The target was orotate phosphoribosyltransferase from Cyanophyceae.

Target sequence: MQASGAVFNYYVDLRQIISDPNLFHRVLHSYGALLEGLDFDRIAGIPYGSLPTATGLSLALHKPLIYPRKEVKAHGARRLIEGDFNDGDRVVVVDDILITGGSVLEGISKLESSGLVVEDVVVFIDHGGQRDRRARERLQGAGYRVHAVLDIETITRTLVAAGRLTAEQAAVLA

Starting binder, a nanobody numbered sequentially along its chain: DVQLQASGGGSVQAGGSLRLSCVASQNISSFISMGWYRQVPGSQRERVALINGGRTHYAGSVEGRFTISRDNAKNSIYLQMNNLKPEDSAVYYCRAMKSDVYWGQGTQVTVSS

This is the structural model for those sequences.
């Protein structure tokens, strides 16, 4: 976790953000700006880390909330998705940190198996632009669009422009 | 594991029609979804049409002009493309989702004005 460890030193811990209502509110506005440009019927949060954020977005944007269950029991009447939806509804998937993309893809599989349509994934931090596991590329290669409130390139460019990082430090973080 | 063979591309004048076909190597009734994507050079693949659970979905730019259909007996999906426009020119890819995502090879559609 060498280069990734350096990024962790600078990233914003979303779990701490939800404990500060004023900061959380500002974060929700940033997500909302990305969602405003998208055409969708429902918001799906990836359990469990993104559920507070997805809930806040649901209320702020007046869009119904659902989520794929993390664990699915082999039982005839059991559903993959919590919440109400209609077959064919368009769903935006919300998650907090995109590293490998595995939990997002698993959640998408459950949503699509239930008759929902996913095209867009919105995350707070796209951390996965590193080395061997490029989550953005993985999701895009599977046919999904990825939008991030903060991505490493944008964060580092902003800090370099503000004099908070050198170009050498930014190259390490990328 | 899943192999998809797309065909039916070609050159056509604006206003014309083409029908794309995609044959799967496995029984498609077990797939979560199948669909058609298209790509122009320098851009990502974009979803054109999707079948999921017997329901169809279309990009706004093709709605009313394109029709996706499925024939489970032939393990195939089709894309009937009517009233083609130059902006429909692209490489078209068949996609299937089962446990993973699988892509066919592309088939070129060229629409001249």
């Amino acid at each position: 976790m060498q280069a990734s460890g350096a990024v962790f030193n600078y990233y914003v811990d979303l779990r701490q953000i939800i404990s500060d209502p004023n900061l959380f509110h500002r974060v929700l506005h940033s997500y909302g700006a990305l969602l405003e440009g998208l055409d969708f019927d429902r918001i799906a949060g990836i359990p469990y880390g993104s559920l507070p954020t997805a809930t806040g977005l649901s209320l702020a944007l007046h869009k119904p909330l659902i989520y794929p269950r993390k664990e699915v029991k082999a039982h005839g009447a059991r559903r993959l998705i919590e919440g109400d939806f209609n077959d064919g509804d368009r769903v935006v998937v919300v998650d907090d940190i995109l590293i490998t993309g595995g939990s997002v893809l698993e959640g998408i599989s459950k949503l699509e198996s239930s008759g929902l349509v996913v095209e867009d994934v919105v995350v707070f931090i796209d951390h996965g632009g590193q080395r061997d596991r490029r989550a953005r590329e993985r999701l895009q290669g599977a046919g999904y669009r990825v939008h991030a409130v903060l991505d490493i390139e944008t964060i580092t460019r902003t800090l370099v422009a503000a004099g908070r990082l050198t170009a050498e430090q930014a190259a390490v973080l990328a | 594991d899943v192999q998809l063979q797309a065909s039916g591309g070609g050159s056509v004048q604006a206003g014309g029609s083409l029908r794309l076909s995609c044959v799967a190597s496995q029984n498609i009734s077990s797939f979560i979804s199948m669909g058609w994507y298209r790509q122009v050079p320098g851009s990502q693949r974009e979803r054109v049409a999707l079948i999921n659970g017997g329901r169809t979905h279309y990009a706004g730019s093709v709605e009313g002009r394109f029709t996706i259909s499925r024939d489970n007996a032939k393990n195939s999906i089709y894309l009937q493309m009517n009233n083609l426009k130059p902006e429909d020119s692209a490489v078209y890819y068949c996609r299937a989702m089962k446990s993973d995502v699988y892509w066919g090879q592309g088939t070129q559609v060229t629409v001249s004005s």

All structures and binding outcomes here were predicted by computation, and none was measured.

## Step 1: Phe31 to Leu, Arg55 to Asn

The binder's Phe31, in CDR1, had no steady contact with the target, while Arg55, in CDR2, lay against target Asp87 and formed a salt bridge with it. Computed against the starting design, the double substitution was strongly positive for binding, and the variant became the incumbent.

Leu31 also made no lasting contact. Asn55 hydrogen-bonded to target Asp87 and rested against both it and Gly88. A short amide may have fitted this target loop well, or Leu31 may have helped indirectly by reshaping CDR1, but this step could not separate the two.

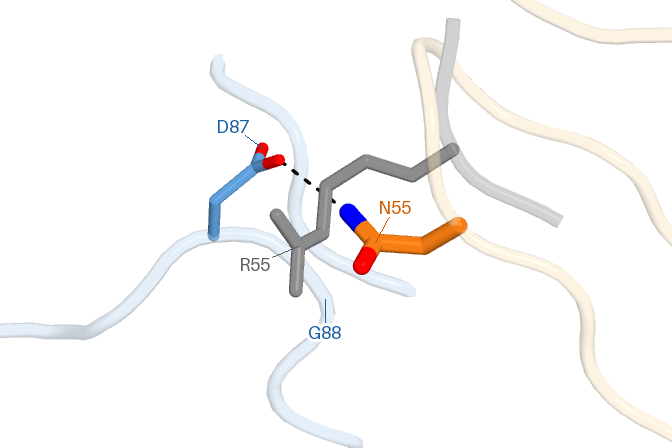
Binder Arg55 to Asn beside target Asp87 and Gly88, with the old side chain gray, the new one orange and target residues blue. The close-ups each come from a single predicted structure, whose polar contacts are dashed; the description keeps to bonds found in a majority of the models.

## Step 2: Leu50 to Ile

The binder's Leu50, in CDR2, sat against target Val117 and was replaced by its isomer. The predicted verdict on this variant was strongly destabilizing for binding, so Leu50 stayed.

Ile50 still met Val117, and the contacts did not explain the loss. Isoleucine branches closer to the backbone, so its shape may have fitted poorly despite similar hydrophobicity.

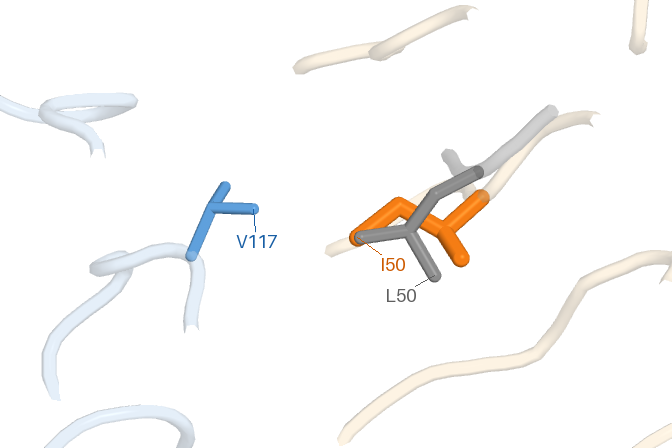
Binder Leu50 to Ile, with target Val117.

## Step 3: Ser99 to Asp

Ser99, in the binder's CDR3, had no consistent partner on the target. Versus the incumbent, the Asp99 variant was predicted to bind better, and the substitution was carried forward.

Asp99 found no steady partner either, so direct contact did not account for the gain. An effect on loop conformation or longer-range electrostatics was possible.

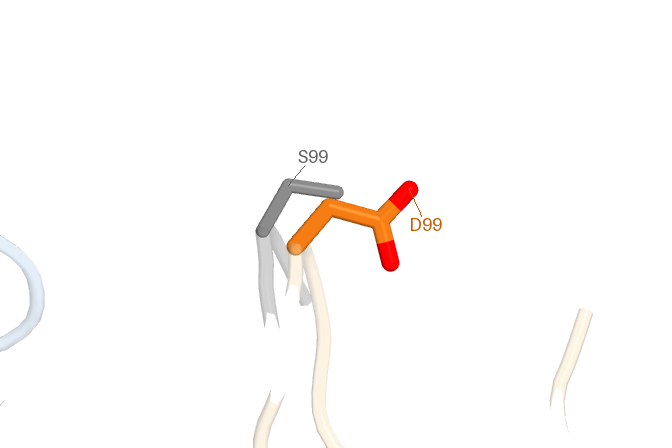
Binder Ser99 to Asp, with no target residue close enough to be drawn.

## Step 4: Arg95 to Phe

The binder's Arg95, in CDR3, hydrogen-bonded to target Tyr144 and to the backbone of target Ala142. The Phe95 mutant was expected to bind the target far less avidly than the incumbent and was dropped.

The variant could not be placed on the target with confidence. A phenyl ring cannot donate the hydrogen bonds that arginine does, which suggested that those bonds helped anchor the binder.

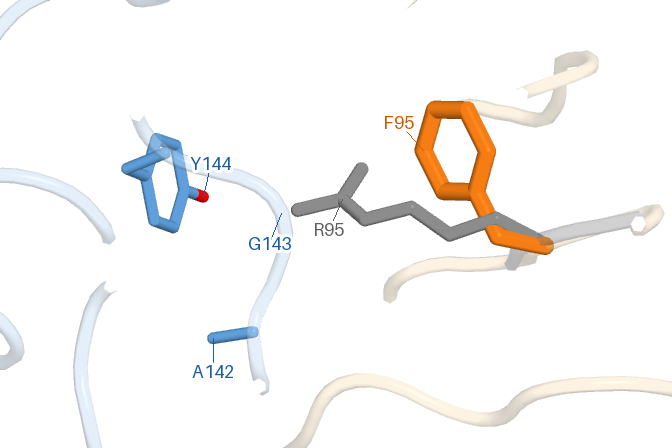
Binder Arg95 to Phe, laid onto the earlier design's pose, with target Ala142, Gly143 and Tyr144.

## Step 5: Met97 to Phe

The binder's Met97, also in CDR3, rested on Ser109 in a target helix. Computed against the incumbent, phenylalanine here was strongly negative for binding and was not kept.

Phe97 touched target Ile108, Ser109 and Glu112. Elsewhere, binder Trp103 gained packing against target Gly141, while binder Tyr37 lost its hydrogen bond to the backbone of target Gly143. The rigid, nonpolar ring probably suited the serine and glutamate poorly despite its wider contact, and it may have shifted the binder's framework.

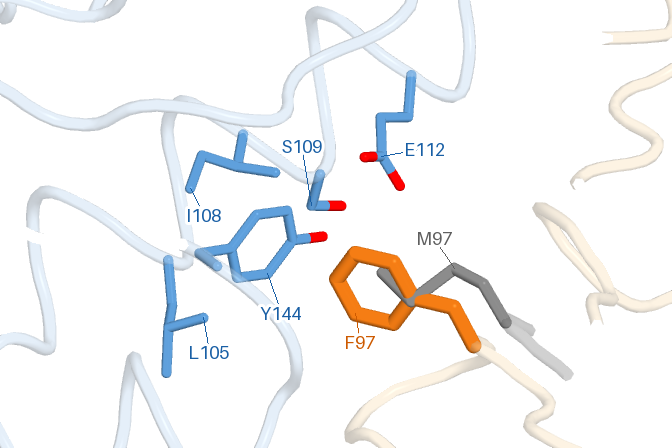
Binder Met97 to Phe, with target Leu105, Ile108, Ser109, Glu112 and Tyr144.

## Step 6: Met97 to Lys

The same methionine, lying against target Ser109, was changed to lysine. The modelled verdict was stabilizing for binding, and this variant became the incumbent.

Lys97 hydrogen-bonded to target Ser109 and formed a salt bridge with target Glu112. Lysine kept a long, flexible chain like methionine's but added a charged tip, which likely matched the polar face of this helix.

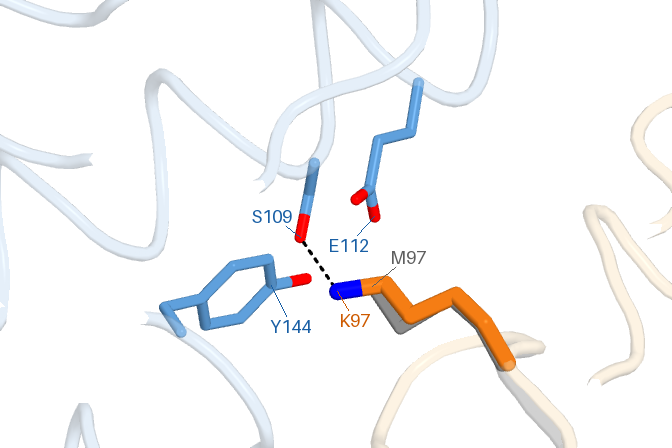
Binder Met97 to Lys, with target Ser109, Glu112 and Tyr144.

## Step 7: Asn55 to Arg

The binder's Asn55, which hydrogen-bonded to target Asp87 and touched Gly88, was returned to the original arginine. Versus the incumbent, the revertant was predicted to bind about equally well, and Asn55 was retained.

Arg55 lay against target Asp87, making a salt bridge and a hydrogen bond to its backbone. Hydrogen bonds also appeared from binder Asn52 to the target Leu116 backbone and from binder Lys97 to target Tyr144. Either residue apparently served Asp87 adequately. This pointed to Leu31 as the likelier source of the gain in step 1, although the binder had changed elsewhere since then.

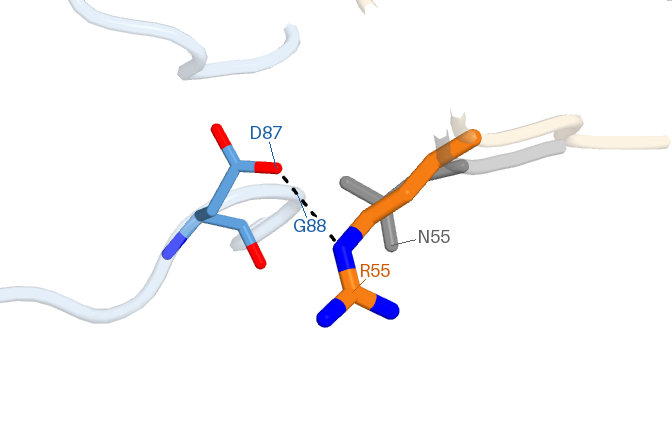
Binder Asn55 to Arg, with target Asp87 and Gly88.

## Step 8: Leu50 to Pro, Lys97 to Arg

The binder's Leu50 covered target Val117, and its Lys97 bonded to target Ser109 and Glu112. The double mutant was expected to bind far less avidly than the incumbent, and neither substitution was kept.

Pro50 only grazed Val117. Arg97 kept the Glu112 salt bridge but touched Ser109 without a hydrogen bond. Binder Tyr37 and Arg47 lost their hydrogen bonds to the target backbone, and binder Ile32 left Glu112. New contacts, including salt bridges from binder Arg47 to target Glu119 and from binder Arg95 to Glu112, did not compensate. Proline may have distorted the start of CDR2, but its effect was not isolated.

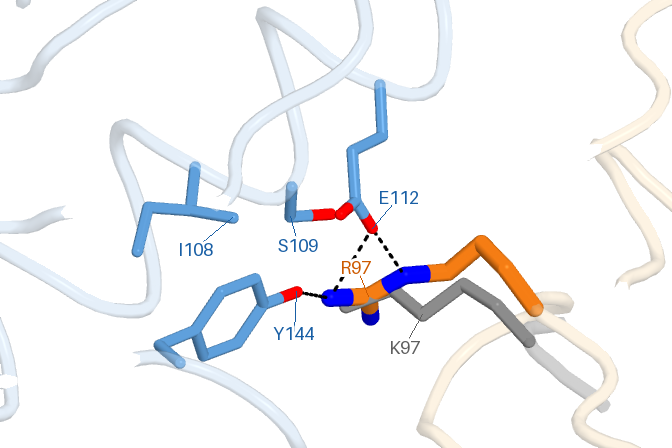
Binder Lys97 to Arg, with target Ile108, Ser109, Glu112 and Tyr144.

## Step 9: Asn52 to Thr

Asn52, in the binder's CDR2, leaned on target Val117. Computed against the incumbent, the threonine substitution was essentially flat for binding, and Asn52 stayed.

Thr52 made only slight contact with Val117. The asparagine's packing there therefore seemed to contribute little, and another small polar residue could stand in for it.

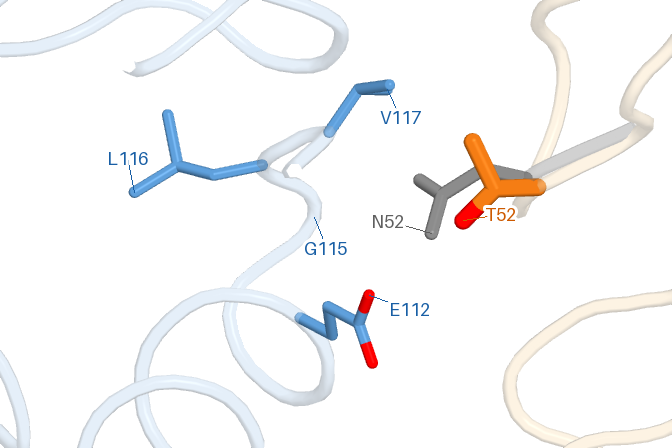
Binder Asn52 to Thr, with target Glu112, Gly115, Leu116 and Val117.

## Step 10: Lys97 to Gln

The binder's Lys97 held a hydrogen bond to target Ser109 and a salt bridge with target Glu112. For the change to glutamine, the predicted verdict was destabilizing for binding, so lysine remained.

Gln97 merely brushed target Glu112 and Tyr144. The neutral amide reproduced neither of lysine's interactions, which suggested that polarity alone was insufficient and that the positive charge mattered.

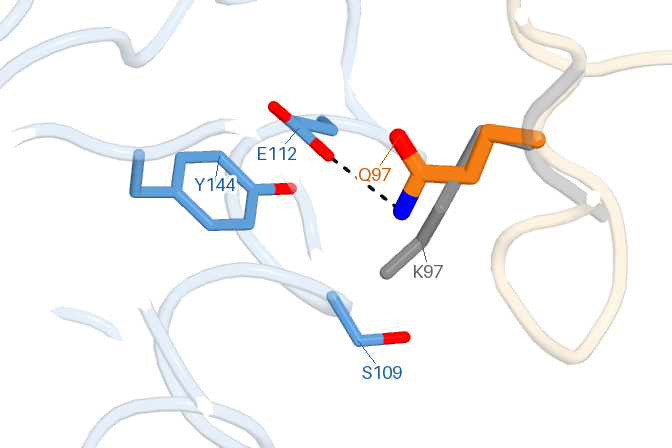
Binder Lys97 to Gln, with target Ser109, Glu112 and Tyr144.

## Step 11: Leu50 to Thr

The binder's Leu50, in contact with target Val117, was exchanged for a smaller, polar residue. Versus the incumbent, the Thr50 variant was predicted to bind worse and was set aside.

Thr50 had no stable contact with the target. Binder Tyr37 and Arg47 lost their hydrogen bonds to the backbones of target Gly143 and Val118. Arg47 instead formed a salt bridge with target Glu119, and binder Asn52 bonded to the target Glu112 backbone. Leucine's reach to Val117 probably helped seat the neighboring framework.

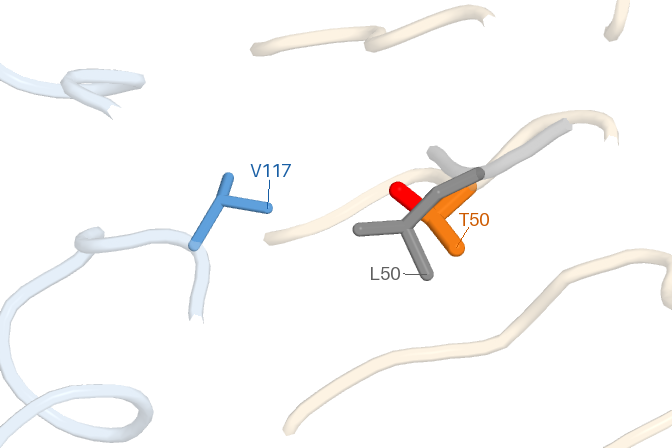
Binder Leu50 to Thr, with target Val117.

## Step 12: Asp99 to Asn, Val101 to Phe

In the binder's CDR3, Asp99 lay at the edge of contact with target Ser109, and Val101 sat on target Ala142. The double mutant was expected to bind less avidly than the incumbent and was not adopted.

Asn99 and Phe101 kept those same contacts, but binder Lys97 lost its salt bridge with target Glu112, while binder Arg47 gained one with target Glu119. Either the larger ring or the removed charge might have shifted CDR3 and drawn Lys97 from its partner.

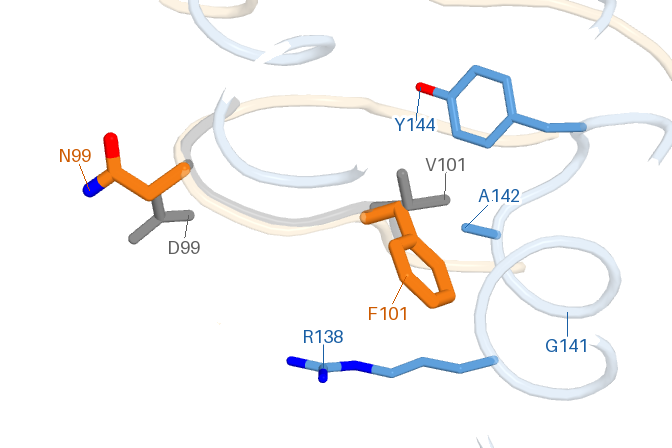
Binder Val101 to Phe and Asp99 to Asn, with target Arg138, Gly141, Ala142 and Tyr144.

## Step 13: Ile32 to Lys

Ile32, in the binder's CDR1, nestled against Glu112 and Ser113 of the target helix. Computed against the incumbent, lysine here was strongly negative for binding, and Ile32 was kept.

No reliable arrangement of the complex emerged, so new contacts could not be read. Although a glutamate lay nearby, this position probably needed compact nonpolar packing, and binder Lys97 already supplied a charge partner for Glu112.

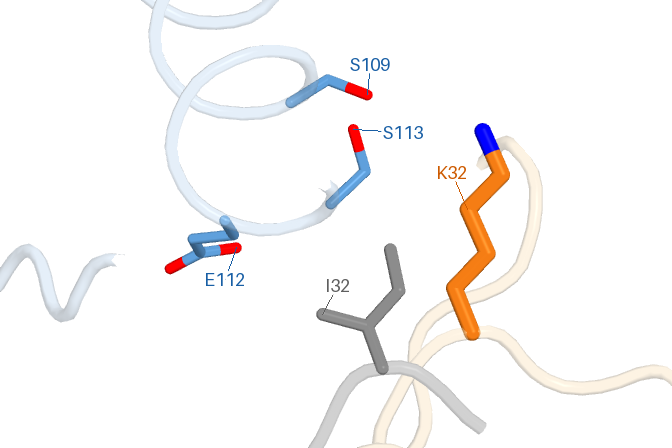
Binder Ile32 to Lys, with target Ser109, Glu112 and Ser113.

## Step 14: Asn52 to Phe, Lys97 to Thr

The binder's Asn52 touched target Val117, while its Lys97 engaged target Ser109 and Glu112. The computed verdict on the pair of substitutions was strongly destabilizing for binding, and the incumbent stood.

The variant's placement on the target was uncertain. Threonine could not form lysine's salt bridge, and phenylalanine may have crowded the target loop around Val117. Either or both could have caused the loss.

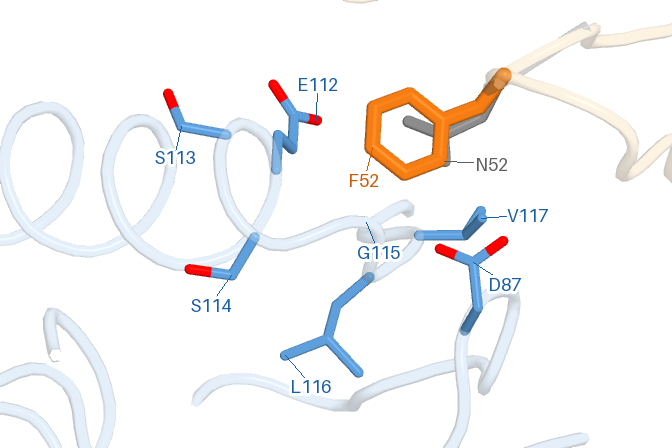
Binder Asn52 to Phe, laid onto the earlier design's pose, with target Asp87 and Glu112 through Val117.

## Step 15: His57 to Gln

His57, in the binder's CDR2, made only glancing contact with target Arg90. Versus the incumbent, the Gln57 variant was predicted to bind about as well, so His57 stayed.

Gln57 hydrogen-bonded to the backbone of target Gly88 and lay against target Arg90 and Val117. Binder Lys97 also gained a hydrogen bond to target Tyr144. The added contacts brought no clear benefit, perhaps because they were offset by the cost of ordering a flexible side chain and removing its water.

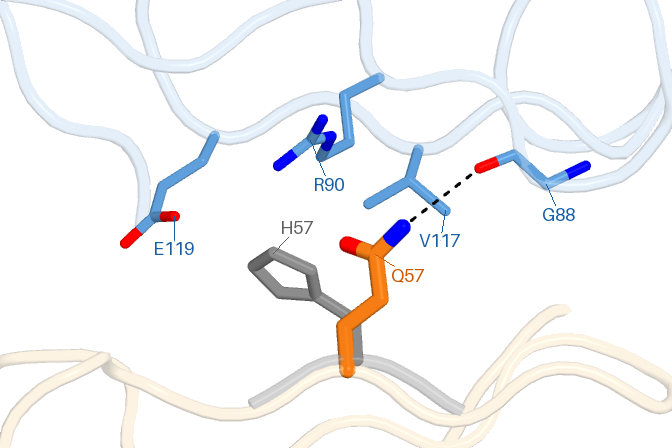
Binder His57 to Gln, with target Gly88, Arg90, Val117 and Glu119.

## Step 16: Ile32 to Val, His57 to Glu

The binder's Ile32 rested on target Glu112 and Ser113, and its His57 just reached target Arg90. The double mutant was expected to bind far less avidly than the incumbent and was discarded.

The complex could not be modelled with confidence. Valine may have been too short to pack on the helix, or Glu57 may have been repelled by target Glu119 despite the nearby Arg90. Neither substitution was tried alone.

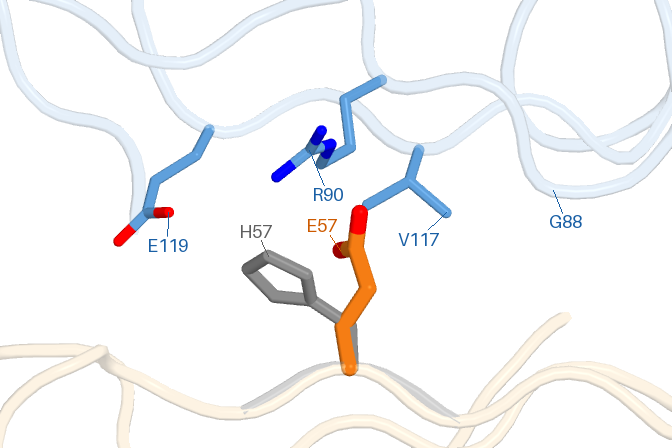
Binder His57 to Glu, laid onto the earlier design's pose, with target Gly88, Arg90, Val117 and Glu119.

## Final design

The best design overall was the incumbent from step 6, carrying Phe31 to Leu, Arg55 to Asn, Met97 to Lys and Ser99 to Asp. It was predicted to bind far better than the starting nanobody, and its interface was modelled with confidence.

Final sequence: DVQLQASGGGSVQAGGSLRLSCVASQNISSLISMGWYRQVPGSQRERVALINGGNTHYAGSVEGRFTISRDNAKNSIYLQMNNLKPEDSAVYYCRAKKDDVYWGQGTQVTVSS

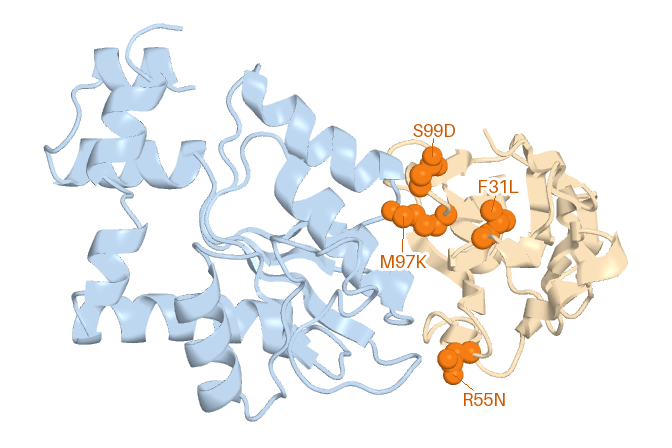
The whole final complex, with the target pale blue, the binder pale orange and the side chains that differ from the start as orange spheres.

## What the predictions favored

At the target helix bearing Ser109, Glu112 and Ser113, the predictions favored a flexible, positively charged side chain at binder position 97, where lysine outperformed methionine, glutamine and phenylalanine. Beside it they favored nonpolar packing from binder Ile32. At target Val117, they preferred leucine at binder position 50, and even isoleucine was a poor replacement.

Along target Gly141 to Tyr144, they favored keeping the hydrogen-bond donor Arg95 in the binder. Binder Val101 packed nearby, and framework residues Tyr37, Gln44, Arg47 and Trp103 hydrogen-bonded to the target backbone, though none of these framework positions was varied.

Binder positions 52, 55 and 57 were more permissive, accepting Asn or Thr, Asn or Arg, and His or Gln, respectively. Asp99, and probably Leu31, improved predicted binding with little or no direct contact. The predictions argued against phenylalanine at 95 or 97, lysine at 32, and beta-branched residues at 50. Several unfavorable variants gained contacts while losing the framework's bonds to the target backbone or the Lys97 salt bridge, so preserving those interactions appeared to matter more than adding new ones.